Antibody Fv design against a Frankiaceae TetR family regulator

The starting design is an antibody Fv that sits across two helices and their connecting loop on a TetR family transcriptional regulator from Frankiaceae. All structures and binding outcomes here are computed, not measured.

Target sequence: MVPVPEKPAGREAQRLETRQRVFDAAIAEFRRWGMACADIGAIVTAAGVARNTFYFQFPTKEHILAELDRGEQEELATKLTWVLASPPPLRDLLAEVVRLVTNIEQRLGVVLFRELLALHFSPNRPRDSEWTTYPVVVLIVEALLRARESGEIHSEADIKHNAFFFLLGLYAVLAAVPDSASDRDAILTNFVTTVLRGLEPR

Starting design: VH: QVQLQESGPGLVAPSQSLSITCTVSGFSLTSHIVNWVRQPPGKGLEWLGMIFSNGNTQYNSALKSRLSISKDNSKSQVFLKMNSLHTDDTARYYCARNYMTYMDYWGQGTTVTVSS VL: DIVLTQSPASLSASVGETVTITCRASGNIDDDLAWYQQKQGKSPQLLVYYASKLADGVPSRFSGSGSGTQYSLKINSLQPDDFGSYYCQHYYNPQTTFGGGTKLEIK

Structure prediction before any mutation:
């Protein structure tokens, strides 16, 4: 386990506190109105900062969503690292990824979660939020590599392609199918089954 | 046949250290987390800590300063060490394996009494 | 750290009755909750994981439910073998904890 970082002191502690206030105020505004309709004036007033301070911390509204996404992705990767320390069959692993991502939806609420999903496909996403570098992608790749080495999936499986396809497909299902739809669980189960069938030994 | 078995000293004096060994079979310590859990007489379960397949550890925050968990993958053994024992540390000590993130197999436990 | 509060601490019931034991988390745990049964003098055994999924070999008269911070274990038609202690455990993060336990005794 990585040790808990030392508490920052002085100027650095104040800078981090200010950044956190701006972030929290922005997320609250996004949750109420969505990102497009979020009012920067309301955000800076709630955070107690000047507008220039806001833009210094977060050049665009998308940077705030990207920071939220990074935090959720880090937590997801932490949970998956834990799961992979007692590795299940691949079906159970993929089902766990589906469960963890849908739990993010439950925590964030539908409005904010859909903004987060939309960011993955937006041309305006910040450069430093490339989904190819997400730790969760690396962990799924590692799990698929282990499954190929053991013969659980076919020897010619393109590991990186299938890891990306799984996550992008999952996001697409969640974006397209409302959380209130009575058949959503069946659709997600069928999605996992479809991925597994494509990976079966030949 | 997954099995875990704890082996400990039985009786230890206060202020001394406790060492308990969990010997496992039917699975590899390089692919599974093992937990330590204790239960004082007549009381509930208290999680002590865990060791990950890569050797990293996590400890109960209230007991962290007194605990050390380590393992020997080649011998299939996990070790618990607890320093500065008090009579309150009298308990049955268990090791338990994770399936993913929850405990699916438990050892029978070993009783440790801390007494003069 | 997330604290689990079980209630009741003890419970008396007759064979054939239905009982419910609750577990409340101090923060959201996203159904990362397991239930364990411990019979007198024995090691704990897994009953339920992910709040509602029965472990292999567990009779269907056991059921888990709940979400967020509120969880329950229900035992229908109590059998003599069901008496003992029951513990919830969260595994939402590596700093896992157990509830205080519920002792189920024959009336």

Numbering is sequential along each chain, not an antibody scheme. VH I33, M50, F52 and T101 and VL Y91 surround target W82, while VH S31 to I33 and N98 to M100 follow the target from A85 to P88. VL faces a more polar surface, where its D30 and D32 form salt bridges with target K79, R99 and R107.

1. The first variant is VL D30E/P94I. VL D30 pairs with target R107 and makes backbone hydrogen bonds to R99 and N103; VL P94 grazes target W82. The variant ranks far worse than the start, which remains the working design. The model cannot place it reliably, so contacts do not show which change is responsible.

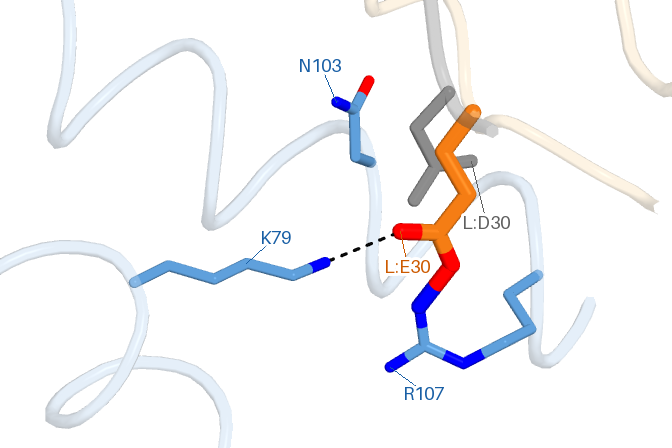
VL D30E, with the old side chain in gray, the new in orange, and target K79, N103 and R107 in blue. The close-ups each come from a single predicted structure, whose polar contacts are dashed; the discussion ignores those that don't recur across predictions.

2. VH Q58F/Y99W is combined with VL D30L/Y91Q. VH Q58 has no lasting contact, VH Y99 meets target P88 and D92, and VL D30 and Y91 meet target R107 and W82, respectively. Predicted binding is much weaker, with no dependable arrangement. Leucine cannot form a salt bridge, one of several possible causes.

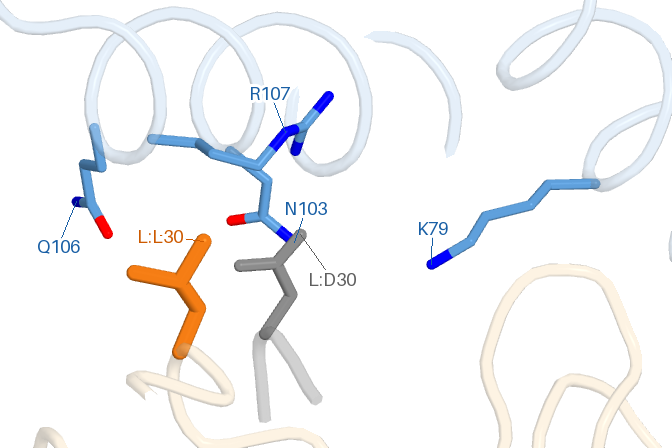
VL D30L with target K79, N103, Q106 and R107.

3. Next is VH S31R/M50V with VL Y50A/Y91M. VH S31 rests on target P87, VH M50 and VL Y91 on target W82, and VL Y50 on target E96 and R99. By the model, this variant is far less likely to bind. Its placement is uncertain, but losing two aromatic rings could remove useful packing.

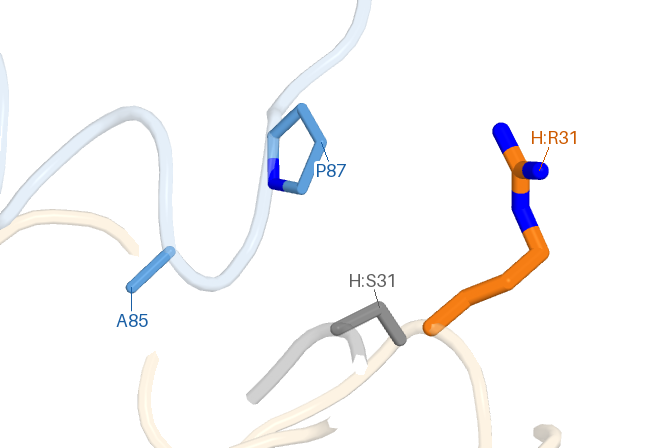
VH S31R beside target A85 and P87.

4. VH T57I accompanies VL D30S/D31F/P94M. VL D30 holds the bridge to target R107, VL D31 and P94 only brush target R99 and W82, and VH T57 has no consistent partner. Predicted binding is sharply reduced, and no clear binding mode emerges. Removing two acids near target arginines may contribute.

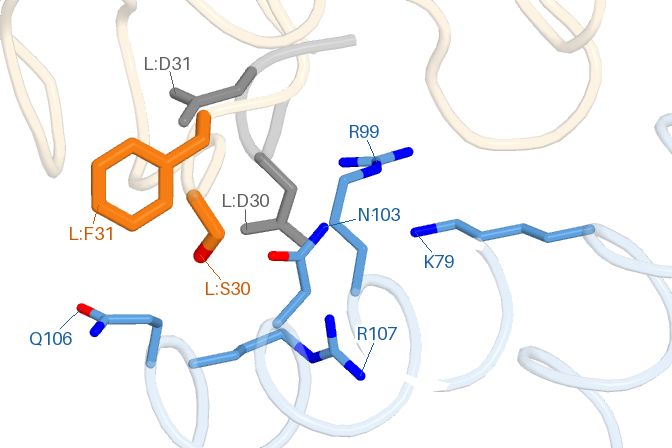
VL D30S/D31F near target R99, N103 and R107.

5. VH Y99K alone replaces a tyrosine that lies against target P88 and hydrogen-bonds to D92. It ranks far worse and has no settled position. Lysine could in principle pair with the aspartate, but that apparently does not replace a flat ring against proline.

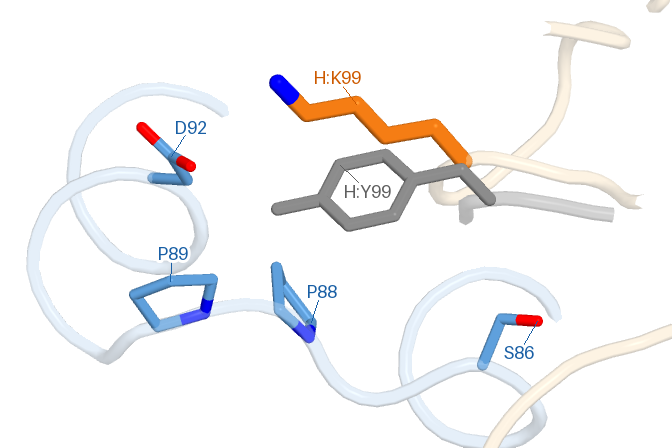
VH Y99K with target S86, P88, P89 and D92.

6. VL D30E/Y92G lengthens the acid facing target R107 and removes a tyrosine that hydrogen-bonds to target E75 and leans on K79. Predicted binding is far weaker, leaving no trustworthy contacts. Glycine gives up packing and loosens the backbone, so it is a plausible cause, though it is not tested alone.

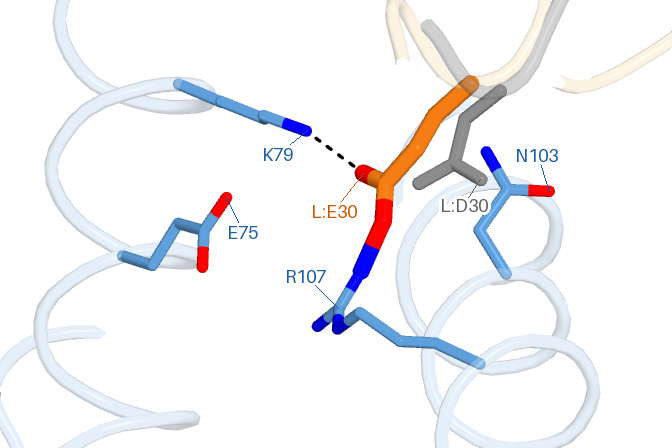
VL D30E with target E75, K79, N103 and R107.

7. This variant joins VH I33M/Y99S to VL N28E/D32Q. VH I33 touches target W82 and A85, and VH Y99 target P88 and D92. VL N28 skims target R107, while VL D32 bridges to target K79 and R99. The result ranks far worse and cannot be placed with confidence. Losing the ring or the salt bridges could account for this.

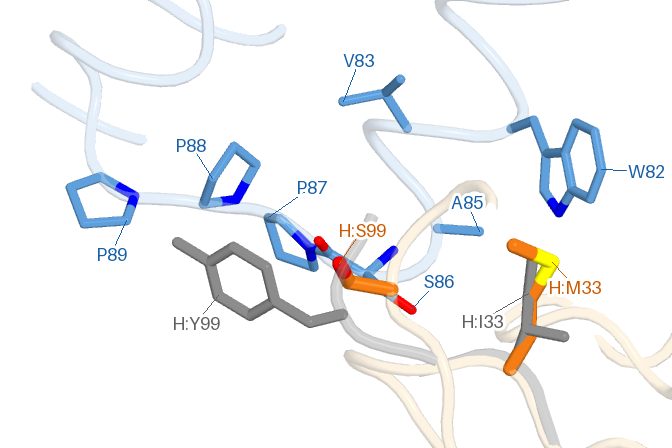
VH I33M/Y99S laid onto the earlier design's pose, with target W82, A85, S86 and P88.

8. VH N56F/Y99L/M100Y comes with VL Y50L. VH N56 has no stable contact, VH Y99 and M100 share target P88, and VH M100 also reaches target V83 and E96. VL Y50 hydrogen-bonds to target E96. The model finds binding much less likely and gives no reliable geometry. The leucines lack the tyrosines' hydroxyls, and a rigid ring may fit poorly where methionine can bend.

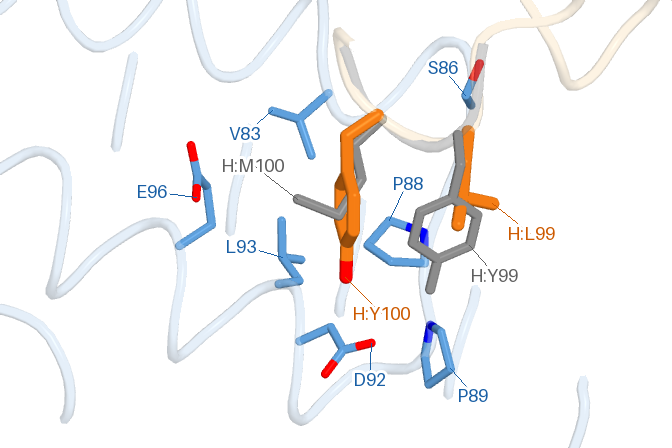
VH Y99L/M100Y overlaid on the earlier design's pose, with target V83, P88, D92 and E96.

9. VH H32Y is paired with VL Y92G. The histidine lies on target S86 and shares a backbone hydrogen bond with A85; VL Y92 meets target E75 and K79. Predicted binding is greatly reduced, and the orientation is unresolved. Both variants with VL Y92G fare badly, which suggests, without proving, that this tyrosine matters.

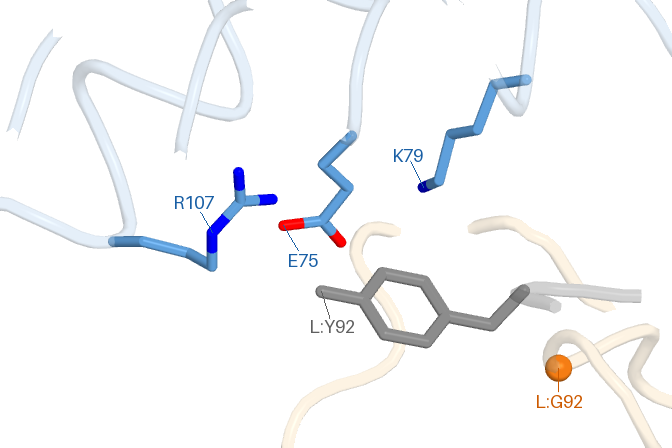
VL Y92G superimposed on the earlier design's pose, with target E75, K79 and R107.

10. VH I33V shortens a side chain that touches target W82 and A85, at a position whose backbone hydrogen-bonds to S86. The variant ranks better and becomes the working design. Valine keeps those contacts, while packing is lost between VH M100 and target E96 and between VL Y91 and target W82. The smaller residue may fit more easily, but the contacts do not explain the gain.

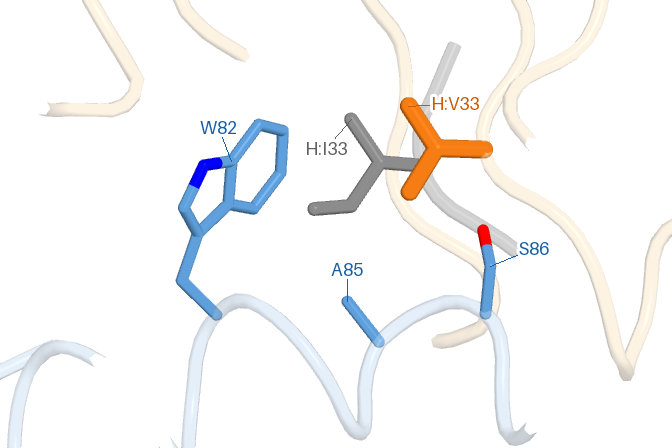
VH I33V beside target W82, A85 and S86.

11. VH T101S removes a methyl group from a residue now touching target W82 and V83. Predicted binding is far weaker than for the working design, with no well-defined placement. Since serine keeps the hydroxyl, threonine's branched shape probably fills this hydrophobic spot or steadies the VH loop.

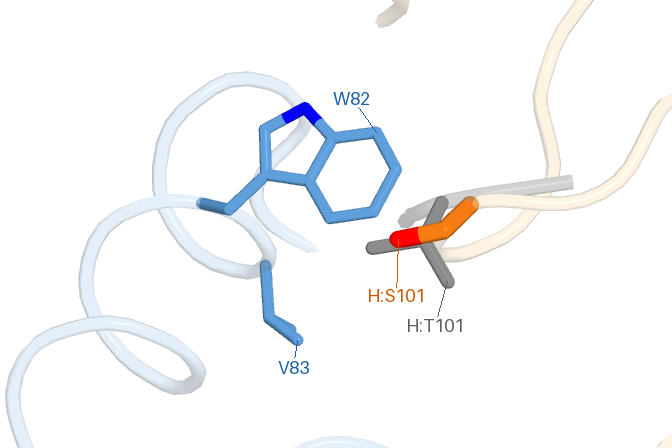
VH T101S beside target W82 and V83.

12. In VL D30E/Q95R, the glutamine has no regular target contact. The aspartate engages target R99, N103 and R107 but lies near the like charge of E75. Predicted binding is improved, and both changes are carried forward. VL E30 keeps the salt bridge and is no longer close to target E75, though it loses the hydrogen bond to N103. VH M100 regains target E96, while VL D32 loses its bridge to target K79 and VL Y92 its bond to target E75. Less repulsion may help, but neither change is isolated. Glutamate is tolerated here, so the losses in variants 1 and 6 may reflect its companion changes or the earlier background.

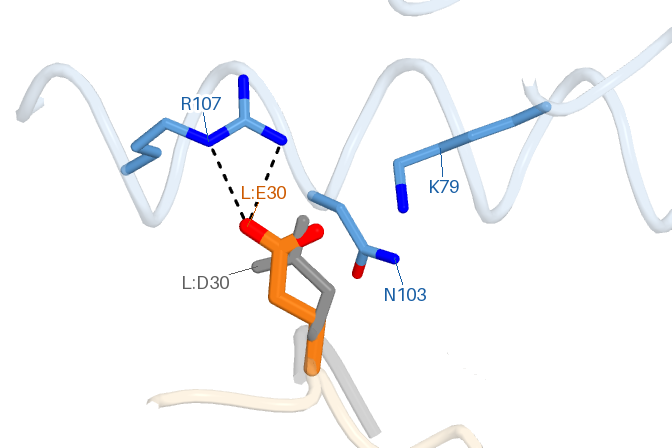
VL D30E with target K79, N103 and R107.

13. VH S53G/Q58E is tried with VL K53R/N93T. VH S53 hydrogen-bonds to the backbone of target A85, VL N93 grazes target W82, and the other two have no persistent contacts. By the model, the variant is more likely to bind, and all four changes enter the working design. Glycine gives up the hydrogen bond, VL T93 still only grazes target W82, and the others find no partner, so the contacts leave the gain unexplained.

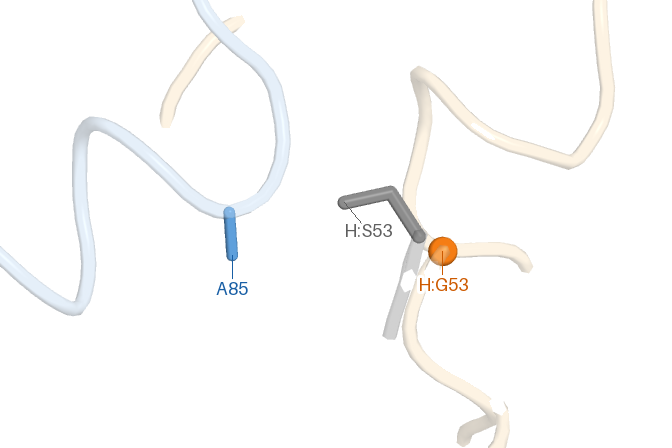
VH S53G beside target A85.

14. VH T101I and VL T93F alter a threonine set against target W82 and V83 and another in slight contact with W82. The pair ranks far worse and is not kept. Isoleucine retains both contacts and phenylalanine settles against target W82. However, VL Y91 trades its backbone hydrogen bond to target W82 for packing, and VL Y92 leaves target K79. Added bulk from either change may displace the VL loop.

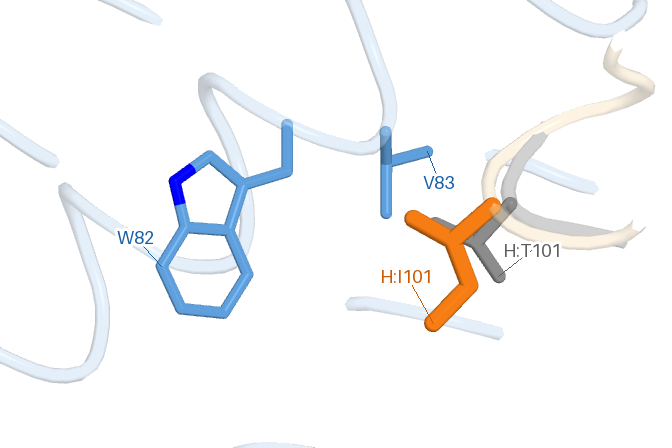
VH T101I with target W82 and V83.

15. VH Y99N replaces the ring that now covers target P88, P89 and D92 and hydrogen-bonds to D92. Predicted binding is weaker, so the working design stands. Asparagine makes no lasting contact. VH G53 and N54 gain backbone hydrogen bonds around target A85 and S86, but VH V33 loses those two residues and VH M50 loses target W82. VH appears to shift without the ring.

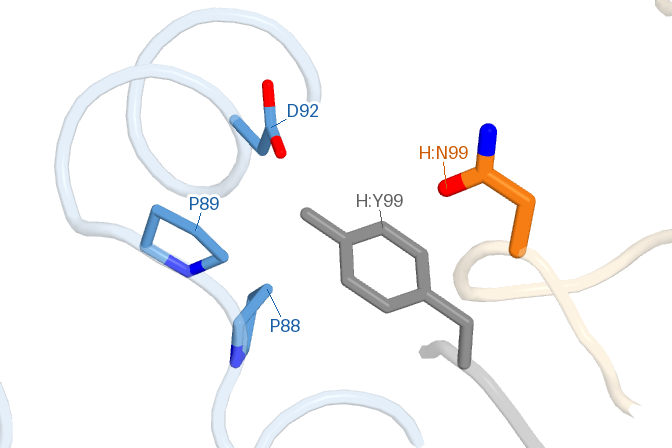
VH Y99N with target P88, P89 and D92.

The best design is variant 13, carrying VH I33V/S53G/Q58E and VL D30E/K53R/N93T/Q95R. It ranks far better than the start, and its interface is predicted with confidence.

Final design: VH: QVQLQESGPGLVAPSQSLSITCTVSGFSLTSHVVNWVRQPPGKGLEWLGMIFGNGNTEYNSALKSRLSISKDNSKSQVFLKMNSLHTDDTARYYCARNYMTYMDYWGQGTTVTVSS VL: DIVLTQSPASLSASVGETVTITCRASGNIEDDLAWYQQKQGKSPQLLVYYASRLADGVPSRFSGSGSGTQYSLKINSLQPDDFGSYYCQHYYTPRTTFGGGTKLEIK

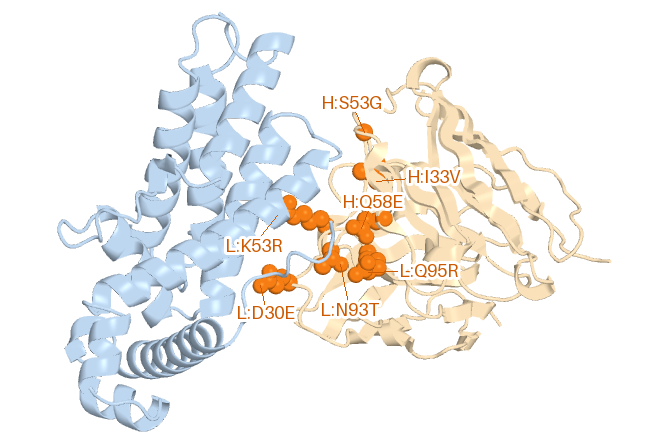
The final complex, with the target pale blue, the binder pale orange and side chains that differ from the start as orange spheres.

The predictions favor a closely fitted, largely hydrophobic surface around target W82, V83 and A85, built from VH V33, M50, F52 and T101 and VL P94, with a backbone hydrogen bond from VL Y91. Valine is preferred to isoleucine at VH 33, and threonine to serine at VH 101. At the target's proline-rich loop, they favor tyrosine at VH 99, offering a ring to the prolines and a hydrogen bond to target D92, beside a flexible VH M100 whose backbone pairs with target S86.

On the polar side, the favored design has acids at VL 30 and 32 for target R107 and R99, and tyrosines at VL 50 and 92 for target E96 and K79. The clearest changes to avoid are replacing VH Y99 with lysine or asparagine and shrinking VH T101. Removing the VL tyrosines, neutralizing those acids and adding bulk around target W82 also look unfavorable, though that evidence comes only from combined changes.